Side-chain swaps in an antibody against a HicB antitoxin

The target was a type II toxin-antitoxin system HicB family antitoxin from Negativicoccus succinicivorans, possibly a single domain of it: MNKRYPAIFTKEGSGKYAVSFPDLDGCYTCGNSPNEAMENAAEASGLFLVSALEDGETVPEPSKLEDITCDENEIVAYVVADINDTQDLRNKT

The starting antibody Fv, numbered sequentially along each chain, was: VH: EVQLVQSGAEVKKPGDSLKISCKGSGYNFTLSAIGWVRQKPGKGLEWMGIIVTFNSFPRYSPSSLGQVSISVDKSISTAYLQWSSLKASDTAMYYCARKPNRLRKDEPGDAFDYWGQGTLVTVSS VL: QSVLTQPPSVSAAPGQKVTISCSGSNSKIAKYYVSWYQQLPETAPKLLIYEDNKRPSGIPDRFSGSKSGTSATLGITGLQTGDEADYYCGTLHKGKLLFVFGTGTKVTVL

Backbone model:
């Protein structure tokens, strides 16, 4: 499964980046740099989707990037969820 | 049914360490976050922090950052609140509360929908 | 580090209506969902309202929530002695996963 989801990257006063997913309510992570935050976002979204599928939920449809609004200290970018193919997800259901 | 069961009341002295627990049942623990809420005697509710359970990601209020540690053990569906050195001002009732992930439209994803019974912590010299 | 301000107390006779305001910075109340919690004496808080105006299952429709720009309001109609409690609003900053409760309001039934 290779879905990509928009994520909001919020720069904090500490210089870290908080990451949230408008379509994946409850999926949060952070990073000490933009690259680390992106890597952690890919991992977190992958783990989130596996947990949701194990509970019998369907994966949410991704929003379009242009439909996501953000504040001045926020950046929106697509994140590809870091999960194996659908075979892994099926074996856990 | 969703339940959050907290560890029992504690009587401690200043300087003691303490770890209190909150065990969730009746739902998929990893599709939620667990918040910790303090209520000092005669005062209102104060949010201390929250932990996203699936990836053990914590966030702290400004007043709690560096003062307590929030953690989770997913294998036993349990969240923890921990002090390395208690102060008398830590005397309070401590609640855990669930923030569900909004995977279904009728879930209150931006709110705490189920609460533990509370753990009274008394710190006195 | 926002503050959600509520009146310290309100009171009314049984059967009447009370309202409880919750105000903070304009962008936070307008931007984020408001939830409301009831804390009966010597008990844990209970979710009363979420997403500004929605009731969880089991909460009677005499409890209502509304939001207008800079403030949120909890309404209680048909006031009963069992409604005597402390009431708190709260908001979640979705981007940072940071929450704040209001200052709390004691409802007294006369």
């Amino acid at each position: 499964m290779n879905k990509r989801y928009p994520a909001i990257f919020t720069k904090e006063g500490s210089g870290k980046y908080a990451v949230s997913f408008p379509d994946l309510d409850g999926c949060y992570t952070c990073g000490n740099s933009p690259n680390e935050a992106m890597e952690n976002a890919a991992e977190a979204s992958g783990l989130f989707l596996v947990s949701a599928l194990e509970d019998g939920e369907t994966v949410p449809e991704p929003s379009k990037l242009e439909d996501i609004t953000c504040d001045e200290n926020e950046i929106v970018a697509y994140v590809v969820a870091d999960i194996n193919d659908t075979q892994d997800l099926r074996n856990k259901t | 049914e969703v339940q959050l069961v907290q560890s029992g009341a504690e009587v401690k002295k200043p300087g003691d360490s303490l770890k209190i627990s909150c065990k969730g049942s009746g739902y998929n623990f990893t599709l939620s976050a667990i918040g910790w809420v303090r209520q000092k005697p005669g005062k209102g509710l104060e949010w201390m922090g929250i932990i996203v359970t699936f990836n053990s990601f914590p966030r702290y209020s400004p007043s709690s950052l560096g003062q307590v540690s929030i953690s989770v053990d997913k294998s036993i569906s349990t969240a923890y609140l921990q002090w390395s050195s208690l102060k008398a001002s830590d005397t309070a009732m401590y609640y855990c509360a669930r923030k569900p992930n909004r995977l279904r439209k009728d879930e209150p994803g931006d709110a705490f929908d189920y609460w533990g019974q509370g753990t009274l912590v008394t710190v006195s010299s | 580090q926002s503050v959600l301000t509520q009146p310290p107390s309100v009171s009314a006779a049984p059967g009447q209506k009370v309202t409880i305001s919750c105000s903070g910075s304009n962008s936070k109340i307008a931007k984020y969902y408001v939830s409301w919690y009831q804390q009966l004496p010597e008990t844990a808080p209970k979710l009363l309202i979420y997403e500004d105006n929605k009731r969880p299952s089991g909460i009677p429709d005499r409890f209502s929530g509304s939001k207008s720009g800079t403030s949120a309001t909890l309404g209680i109609t048909g006031l009963q002695t069992g409604d005597e409690a402390d009431y708190y609003c709260g908001t979640l900053h979705k981007g940072k996963l940071l929450f704040v409760f209001g200052t709390g309001t004691k409802v007294t039934v006369l």

All structures and outcomes here were computational predictions of the interface, not laboratory measurements.

The first variant carried H:E107I (H: and L: mark the antibody's heavy and light chains, and residues without a prefix are the target's). Put simply, it was predicted to stick more tightly than the starting design. Neither side chain at this CDR-H3 position made steady contact with the target, so contacts did not explain the gain. Removing a negative charge near an acidic surface may have helped. The swap was kept.

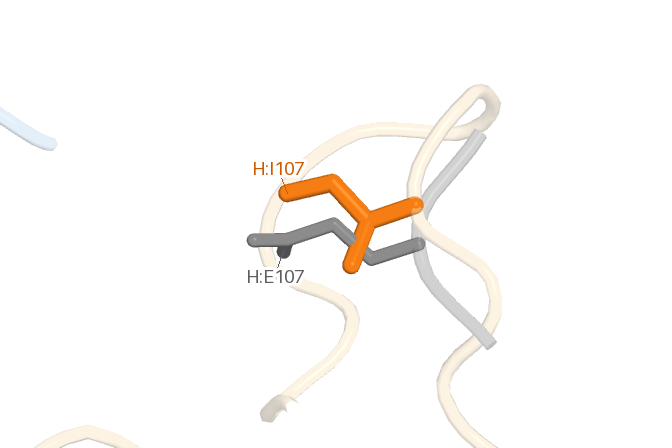
H:E107I, with no target residue close enough to draw; close-ups show old side chains in gray, new ones in orange and target residues in blue. These views use one predicted model apiece and draw its polar contacts as dashes; a bond that most other predictions lack is treated as absent in the text.

With H:R59Y installed in CDR-H2, the antibody was modelled as an inferior binder to the best design so far. Arginine's salt bridge with E12 became a hydrogen bond from tyrosine, and H:N28 lost its hold on D55. Although H:R102 gained a salt bridge with D25, the result suggested that E12 preferred a charged partner.

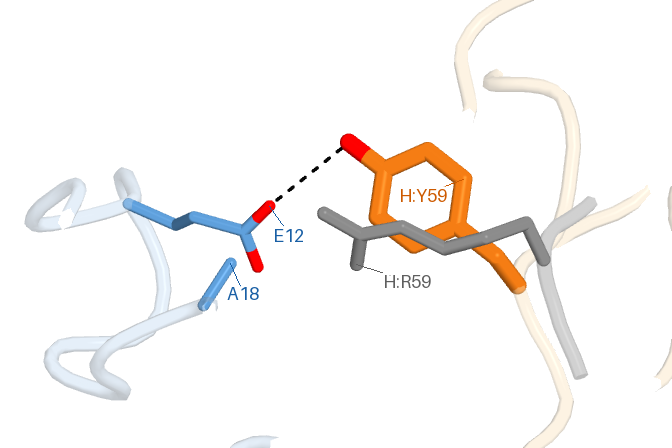
H:R59Y with target E12 and A18.

Next to consider was H:N28H/H:N101K, which greatly impaired predicted binding. In CDR-H1, histidine preserved the hydrogen bond to D55. In CDR-H3, asparagine had rested against D25, whereas lysine lay against F48. H:L103 lost contact with F48 and H:R104 lost its salt bridge with E57. Lysine may have crowded its neighbours, but neither swap was tested alone.

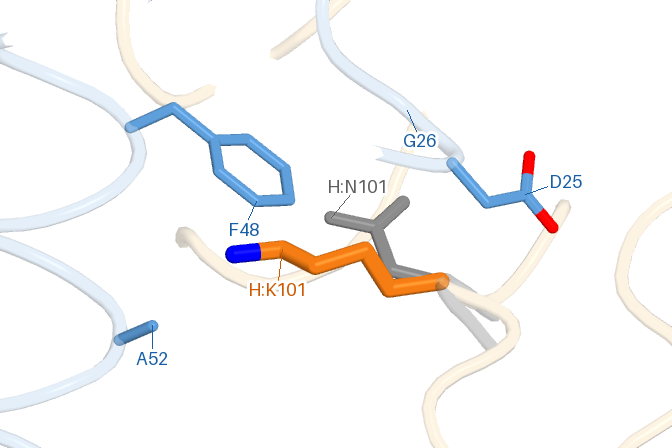
H:N101K with target D25, G26, F48 and A52.

H:N101M came out behind the best design so far in the prediction. Methionine kept the D25 contact and also reached G26 and F48, while L:K31 in CDR-L1 lost its salt bridge with D71. Touching more of the target was no guarantee of a better interface.

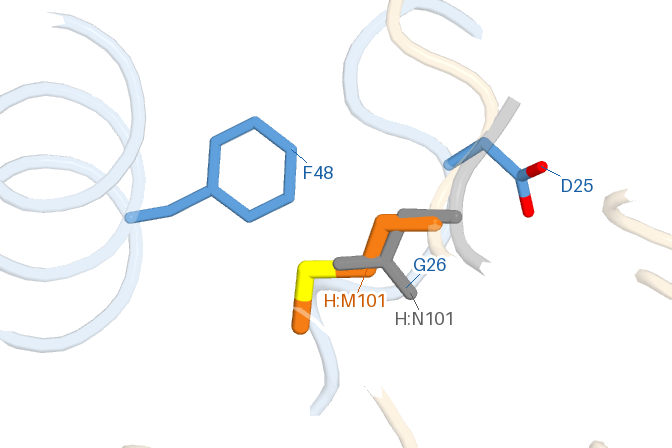
H:N101M with target D25, G26 and F48.

For H:N101D, the computed outcome against the best design so far was a loss. Aspartate also touched D25, G26 and F48. Being nearly the size of asparagine, it probably suffered from placing a negative charge beside D25.

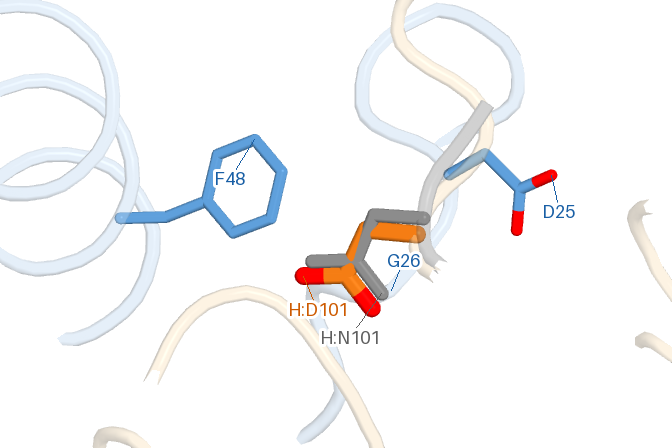
H:N101D with target D25, G26 and F48.

In short, H:L103W/H:G109N in CDR-H3 was predicted to make the antibody stick far less tightly. Leucine had fitted against F48 and E57, while tryptophan spread over L24, F48, A52 and P60. Asparagine hydrogen-bonded to D25, which glycine had only grazed. However, H:N101 left D25 and H:N28 lost its hydrogen bond to D55, so the added bulk may have disturbed the surrounding fit.

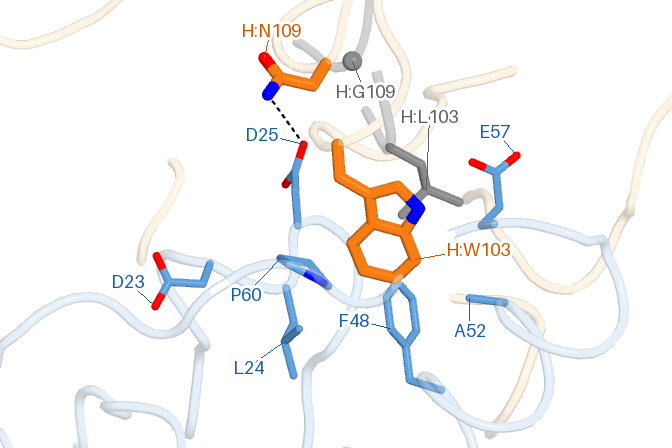
H:L103W/H:G109N with target L24, D25, F48, A52, E57 and P60.

With H:L103Y/H:G109K in place, the modelled binder was much inferior. Tyrosine gave up leucine's F48 contact and only brushed D25 and E57, while lysine hardly engaged D25. The antibody shifted on the target, and H:N28 came away from D55. Both aromatic replacements suggested that leucine fitted better, though each was accompanied by a swap at H:G109.

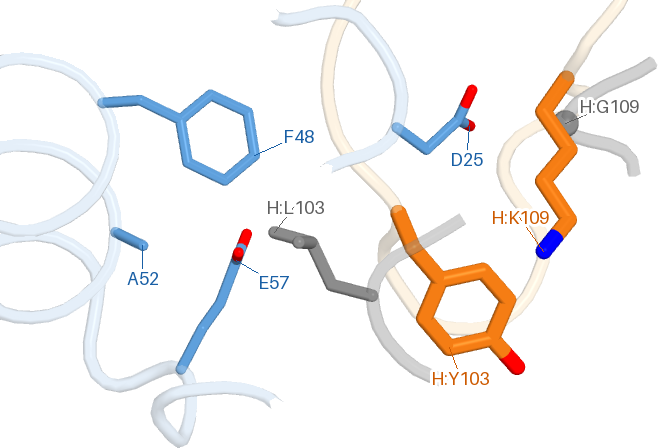
H:L103Y/H:G109K with target D25, F48, A52 and E57.

Another pair to examine was H:L31F/H:N101S, which weakened predicted binding. In CDR-H1, phenylalanine retained leucine's contacts with the helical residues S51, A52 and D55 and added F48. Serine hydrogen-bonded to the D25 backbone instead of resting against that residue. Elsewhere, H:L103 left E57 and L:K94 lost its backbone hydrogen bond with Y28. The cost could not be assigned to either swap.

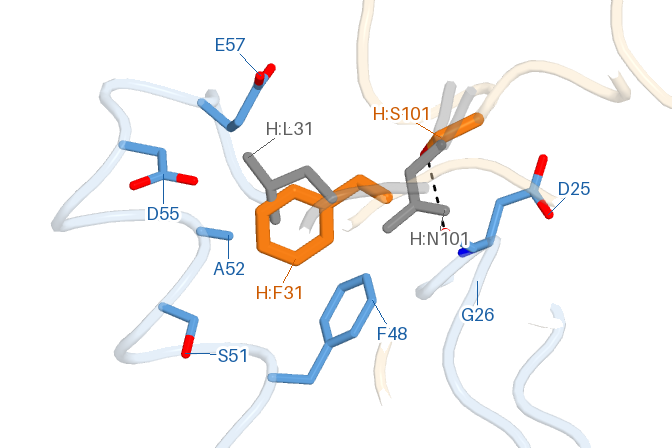
H:L31F/H:N101S with target D25, F48, S51, A52 and D55.

H:N101R was predicted to fall far behind the best design so far. Arginine touched D25 and F48 and formed a salt bridge with E57, but H:R104 lost its own bridge to E57. The lysine variant had lost that same bridge, suggesting that a long, positive side chain here competed with a useful neighbour.

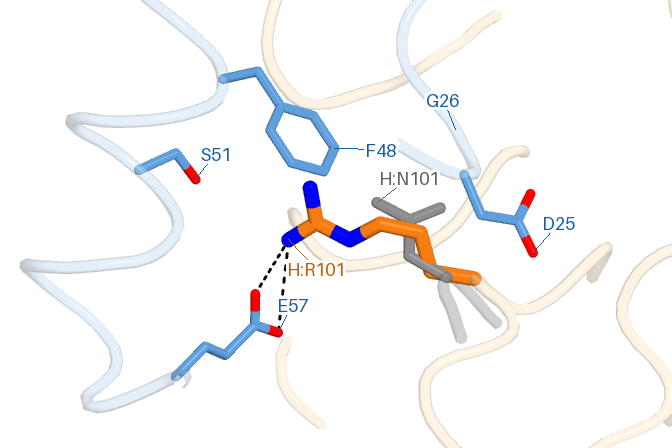
H:N101R with target D25, F48 and E57.

The computed result for H:F57L/H:L103N was a large loss. The phenylalanine in CDR-H2 had covered Y28, T29 and C30, and the leucine in CDR-H3 had met F48 and E57. The variant could not be placed reliably on the target, so its new contacts were unknown. Shrinking one hydrophobic side chain and making the other polar probably removed too much support.

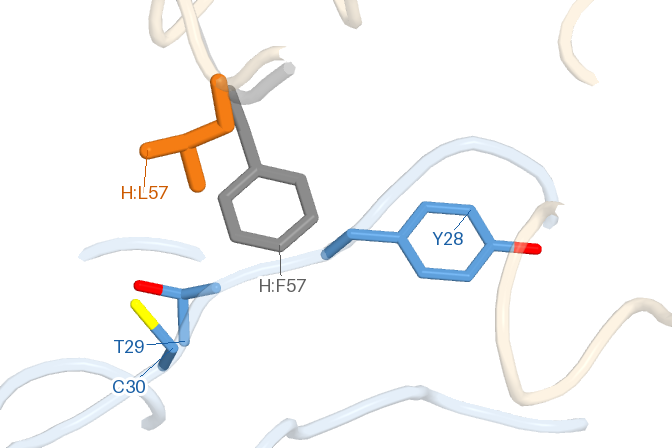
H:F57L, laid onto the earlier design's pose, with target Y28, T29 and C30.

Simply stated, H:G109R/L:K94Q made the antibody stick more tightly in the prediction. Where glycine had offered almost nothing, arginine lay against D25, formed a salt bridge with it and hydrogen-bonded to the P22 backbone. In CDR-L3, glutamine gave up lysine's salt bridge with D25 but kept the backbone hydrogen bond with Y28. D25 thus changed partners, perhaps to a better placed one. Both swaps were carried forward, with the credit shared.

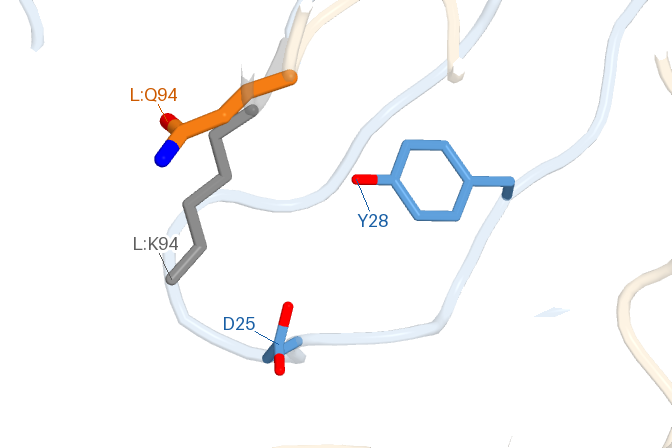
L:K94Q with target D25 and Y28.

With L:L92F added in CDR-L3, the antibody was expected to be a far poorer binder than the new best design so far. Both side chains only skimmed Y28, so the direct contact explained little. H:R102 moved from D25 to D55 and E57, and H:R104 lost its salt bridge with E57. The larger ring may have acted indirectly by rearranging CDR-H3.

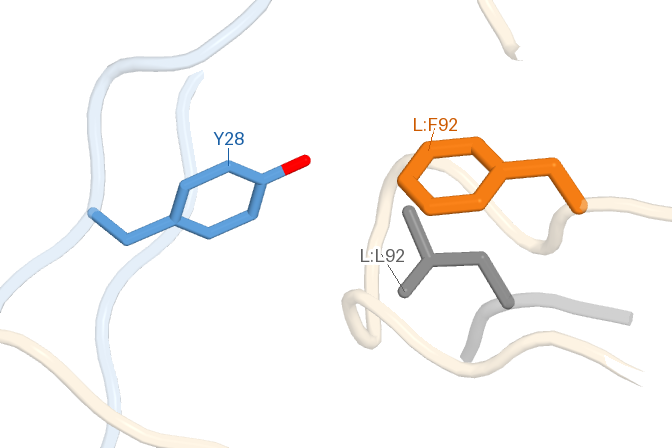
L:L92F with target Y28.

The next pair to look at, H:F54W/H:R109H, sharply reduced predicted binding. The phenylalanine in CDR-H2 had nestled among C27, A44, L47 and F48. Tryptophan kept A44 and L47 and hydrogen-bonded to the G26 backbone, but lost C27 and F48. Histidine, shorter than arginine and mostly neutral, lost the bonds to D25 and P22. Either change could have been costly.

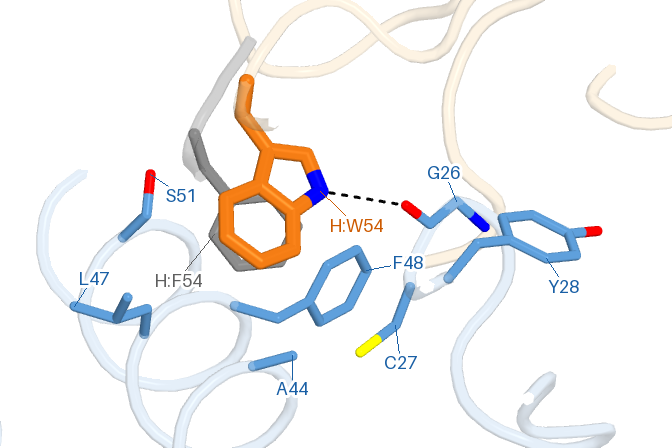
H:F54W with target G26, C27, A44, L47 and F48.

H:N28R came out about level with the best design so far in the prediction. A salt bridge replaced the hydrogen bond to D55, and H:T30 gained a hydrogen bond to S51. D55 appeared to accept either partner, perhaps because water weakens exposed charge pairs. Asparagine stayed.

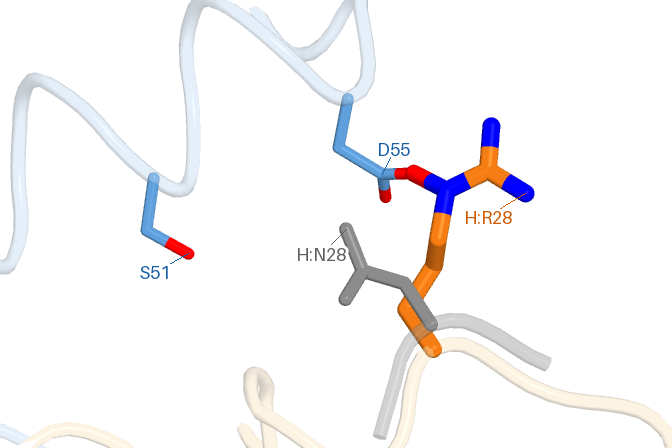
H:N28R with target S51 and D55.

For L:G95R/L:L97F in CDR-L3, the computed outcome was a gain over the best design so far. Glycine had only skirted the target's strands near T10 and S20. Arginine lay along I8 and E74, formed a salt bridge with E74 and hydrogen-bonded to the T69 backbone. Phenylalanine took over leucine's contact with Y28. The arginine's new reach was a plausible cause, although the aromatic pairing could also have helped. Both swaps were kept.

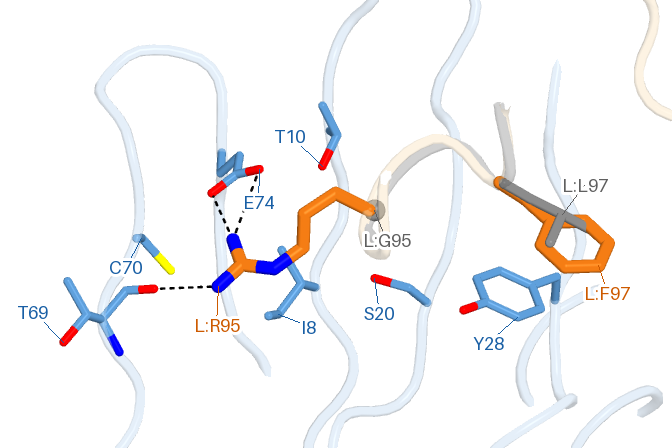
L:G95R/L:L97F with target I8, Y28, T69 and E74.

Put plainly, H:F54K/H:F57L was predicted to make the antibody stick far less tightly. Together, the phenylalanines had covered C27 through C30 and the helix face at A44, L47 and F48. Without them, no trustworthy binding arrangement emerged. A charged lysine was probably ill suited to that hydrophobic patch, though H:F57L had also appeared in the earlier variant that could not be placed.

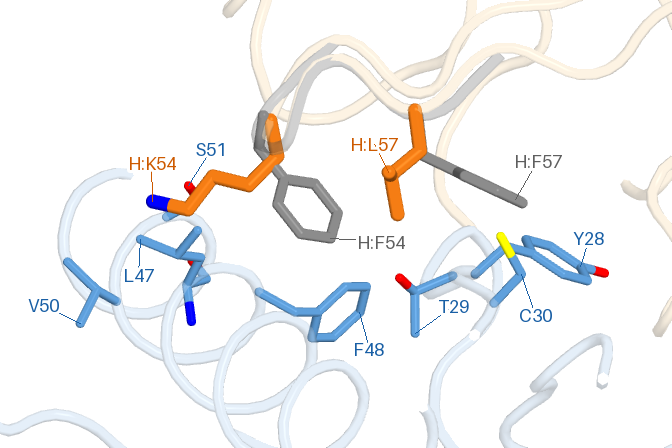
H:F54K/H:F57L, laid onto the earlier design's pose, with target Y28, T29, C30, L47 and F48.

With H:F54Y/H:F57G installed, the modelled binder was greatly inferior. Tyrosine hydrogen-bonded to the Y28 backbone, while H:N55 lost its bond there, and of phenylalanine's contacts only A44 remained. Glycine left T29 and C30 uncovered and scarcely met Y28. A new hydrogen bond apparently could not repay so much lost packing.

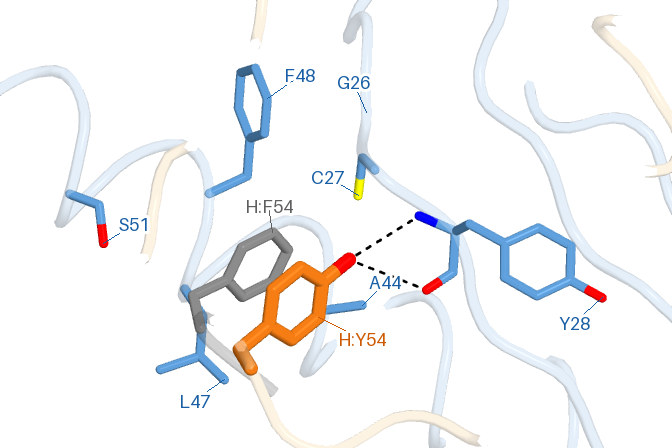
H:F54Y with target C27, Y28, A44, L47 and F48.

Also worth examining was H:L31G/H:N55S, which impaired predicted binding. Glycine traded leucine's packing against S51 and D55 for a backbone hydrogen bond with S51. In CDR-H2, the shorter serine lost asparagine's hydrogen bond to the Y28 backbone. H:V52 also left Y28, and H:N101 and H:R102 no longer rested against D25, suggesting that the smaller side chains loosened the wider interface.

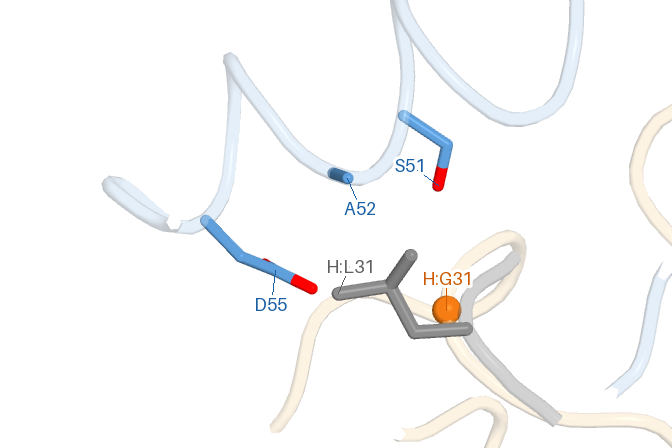
H:L31G with target S51, A52 and D55.

The best design overall carried H:E107I/H:G109R/L:K94Q/L:G95R/L:L97F. It had a confidently modelled interface and was predicted to bind far better than the starting design.

Its sequence was: VH: EVQLVQSGAEVKKPGDSLKISCKGSGYNFTLSAIGWVRQKPGKGLEWMGIIVTFNSFPRYSPSSLGQVSISVDKSISTAYLQWSSLKASDTAMYYCARKPNRLRKDIPRDAFDYWGQGTLVTVSS VL: QSVLTQPPSVSAAPGQKVTISCSGSNSKIAKYYVSWYQQLPETAPKLLIYEDNKRPSGIPDRFSGSKSGTSATLGITGLQTGDEADYYCGTLHQRKFLFVFGTGTKVTVL

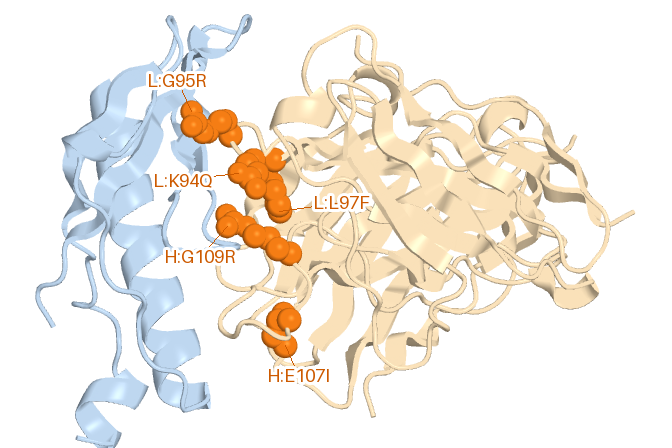
The final complex, with the target in pale blue, the antibody in pale orange and side chains that differ from the start as orange spheres.

Overall, the predictions favored a snug hydrophobic centre, with H:F54 against C27, A44, L47 and F48, H:F57 across Y28 to C30, and leucines at H:L31 and H:L103 against the helix. Y28 took hydrophobic contacts from H:V52 and L:F97 and hydrogen bonds involving H:N55 and the L:Q94 backbone. Much of this evidence came from paired swaps, so it supported the arrangement more firmly than any single residue.

Around that centre, the predictions favored positive side chains that each reached an acid: H:R59 to E12, H:K99 and H:R109 to D25, H:R104 to E57, L:K31 to D71 and L:R95 to E74. H:E107 was better replaced by a neutral isoleucine, and H:N28 served as well as arginine at D55. The changes to avoid were replacing the small, neutral H:N101, enlarging L:L92, removing the charge at H:R59, and resizing the central hydrophobic side chains or making them polar. New contacts tended to be favored when they left the existing fit intact.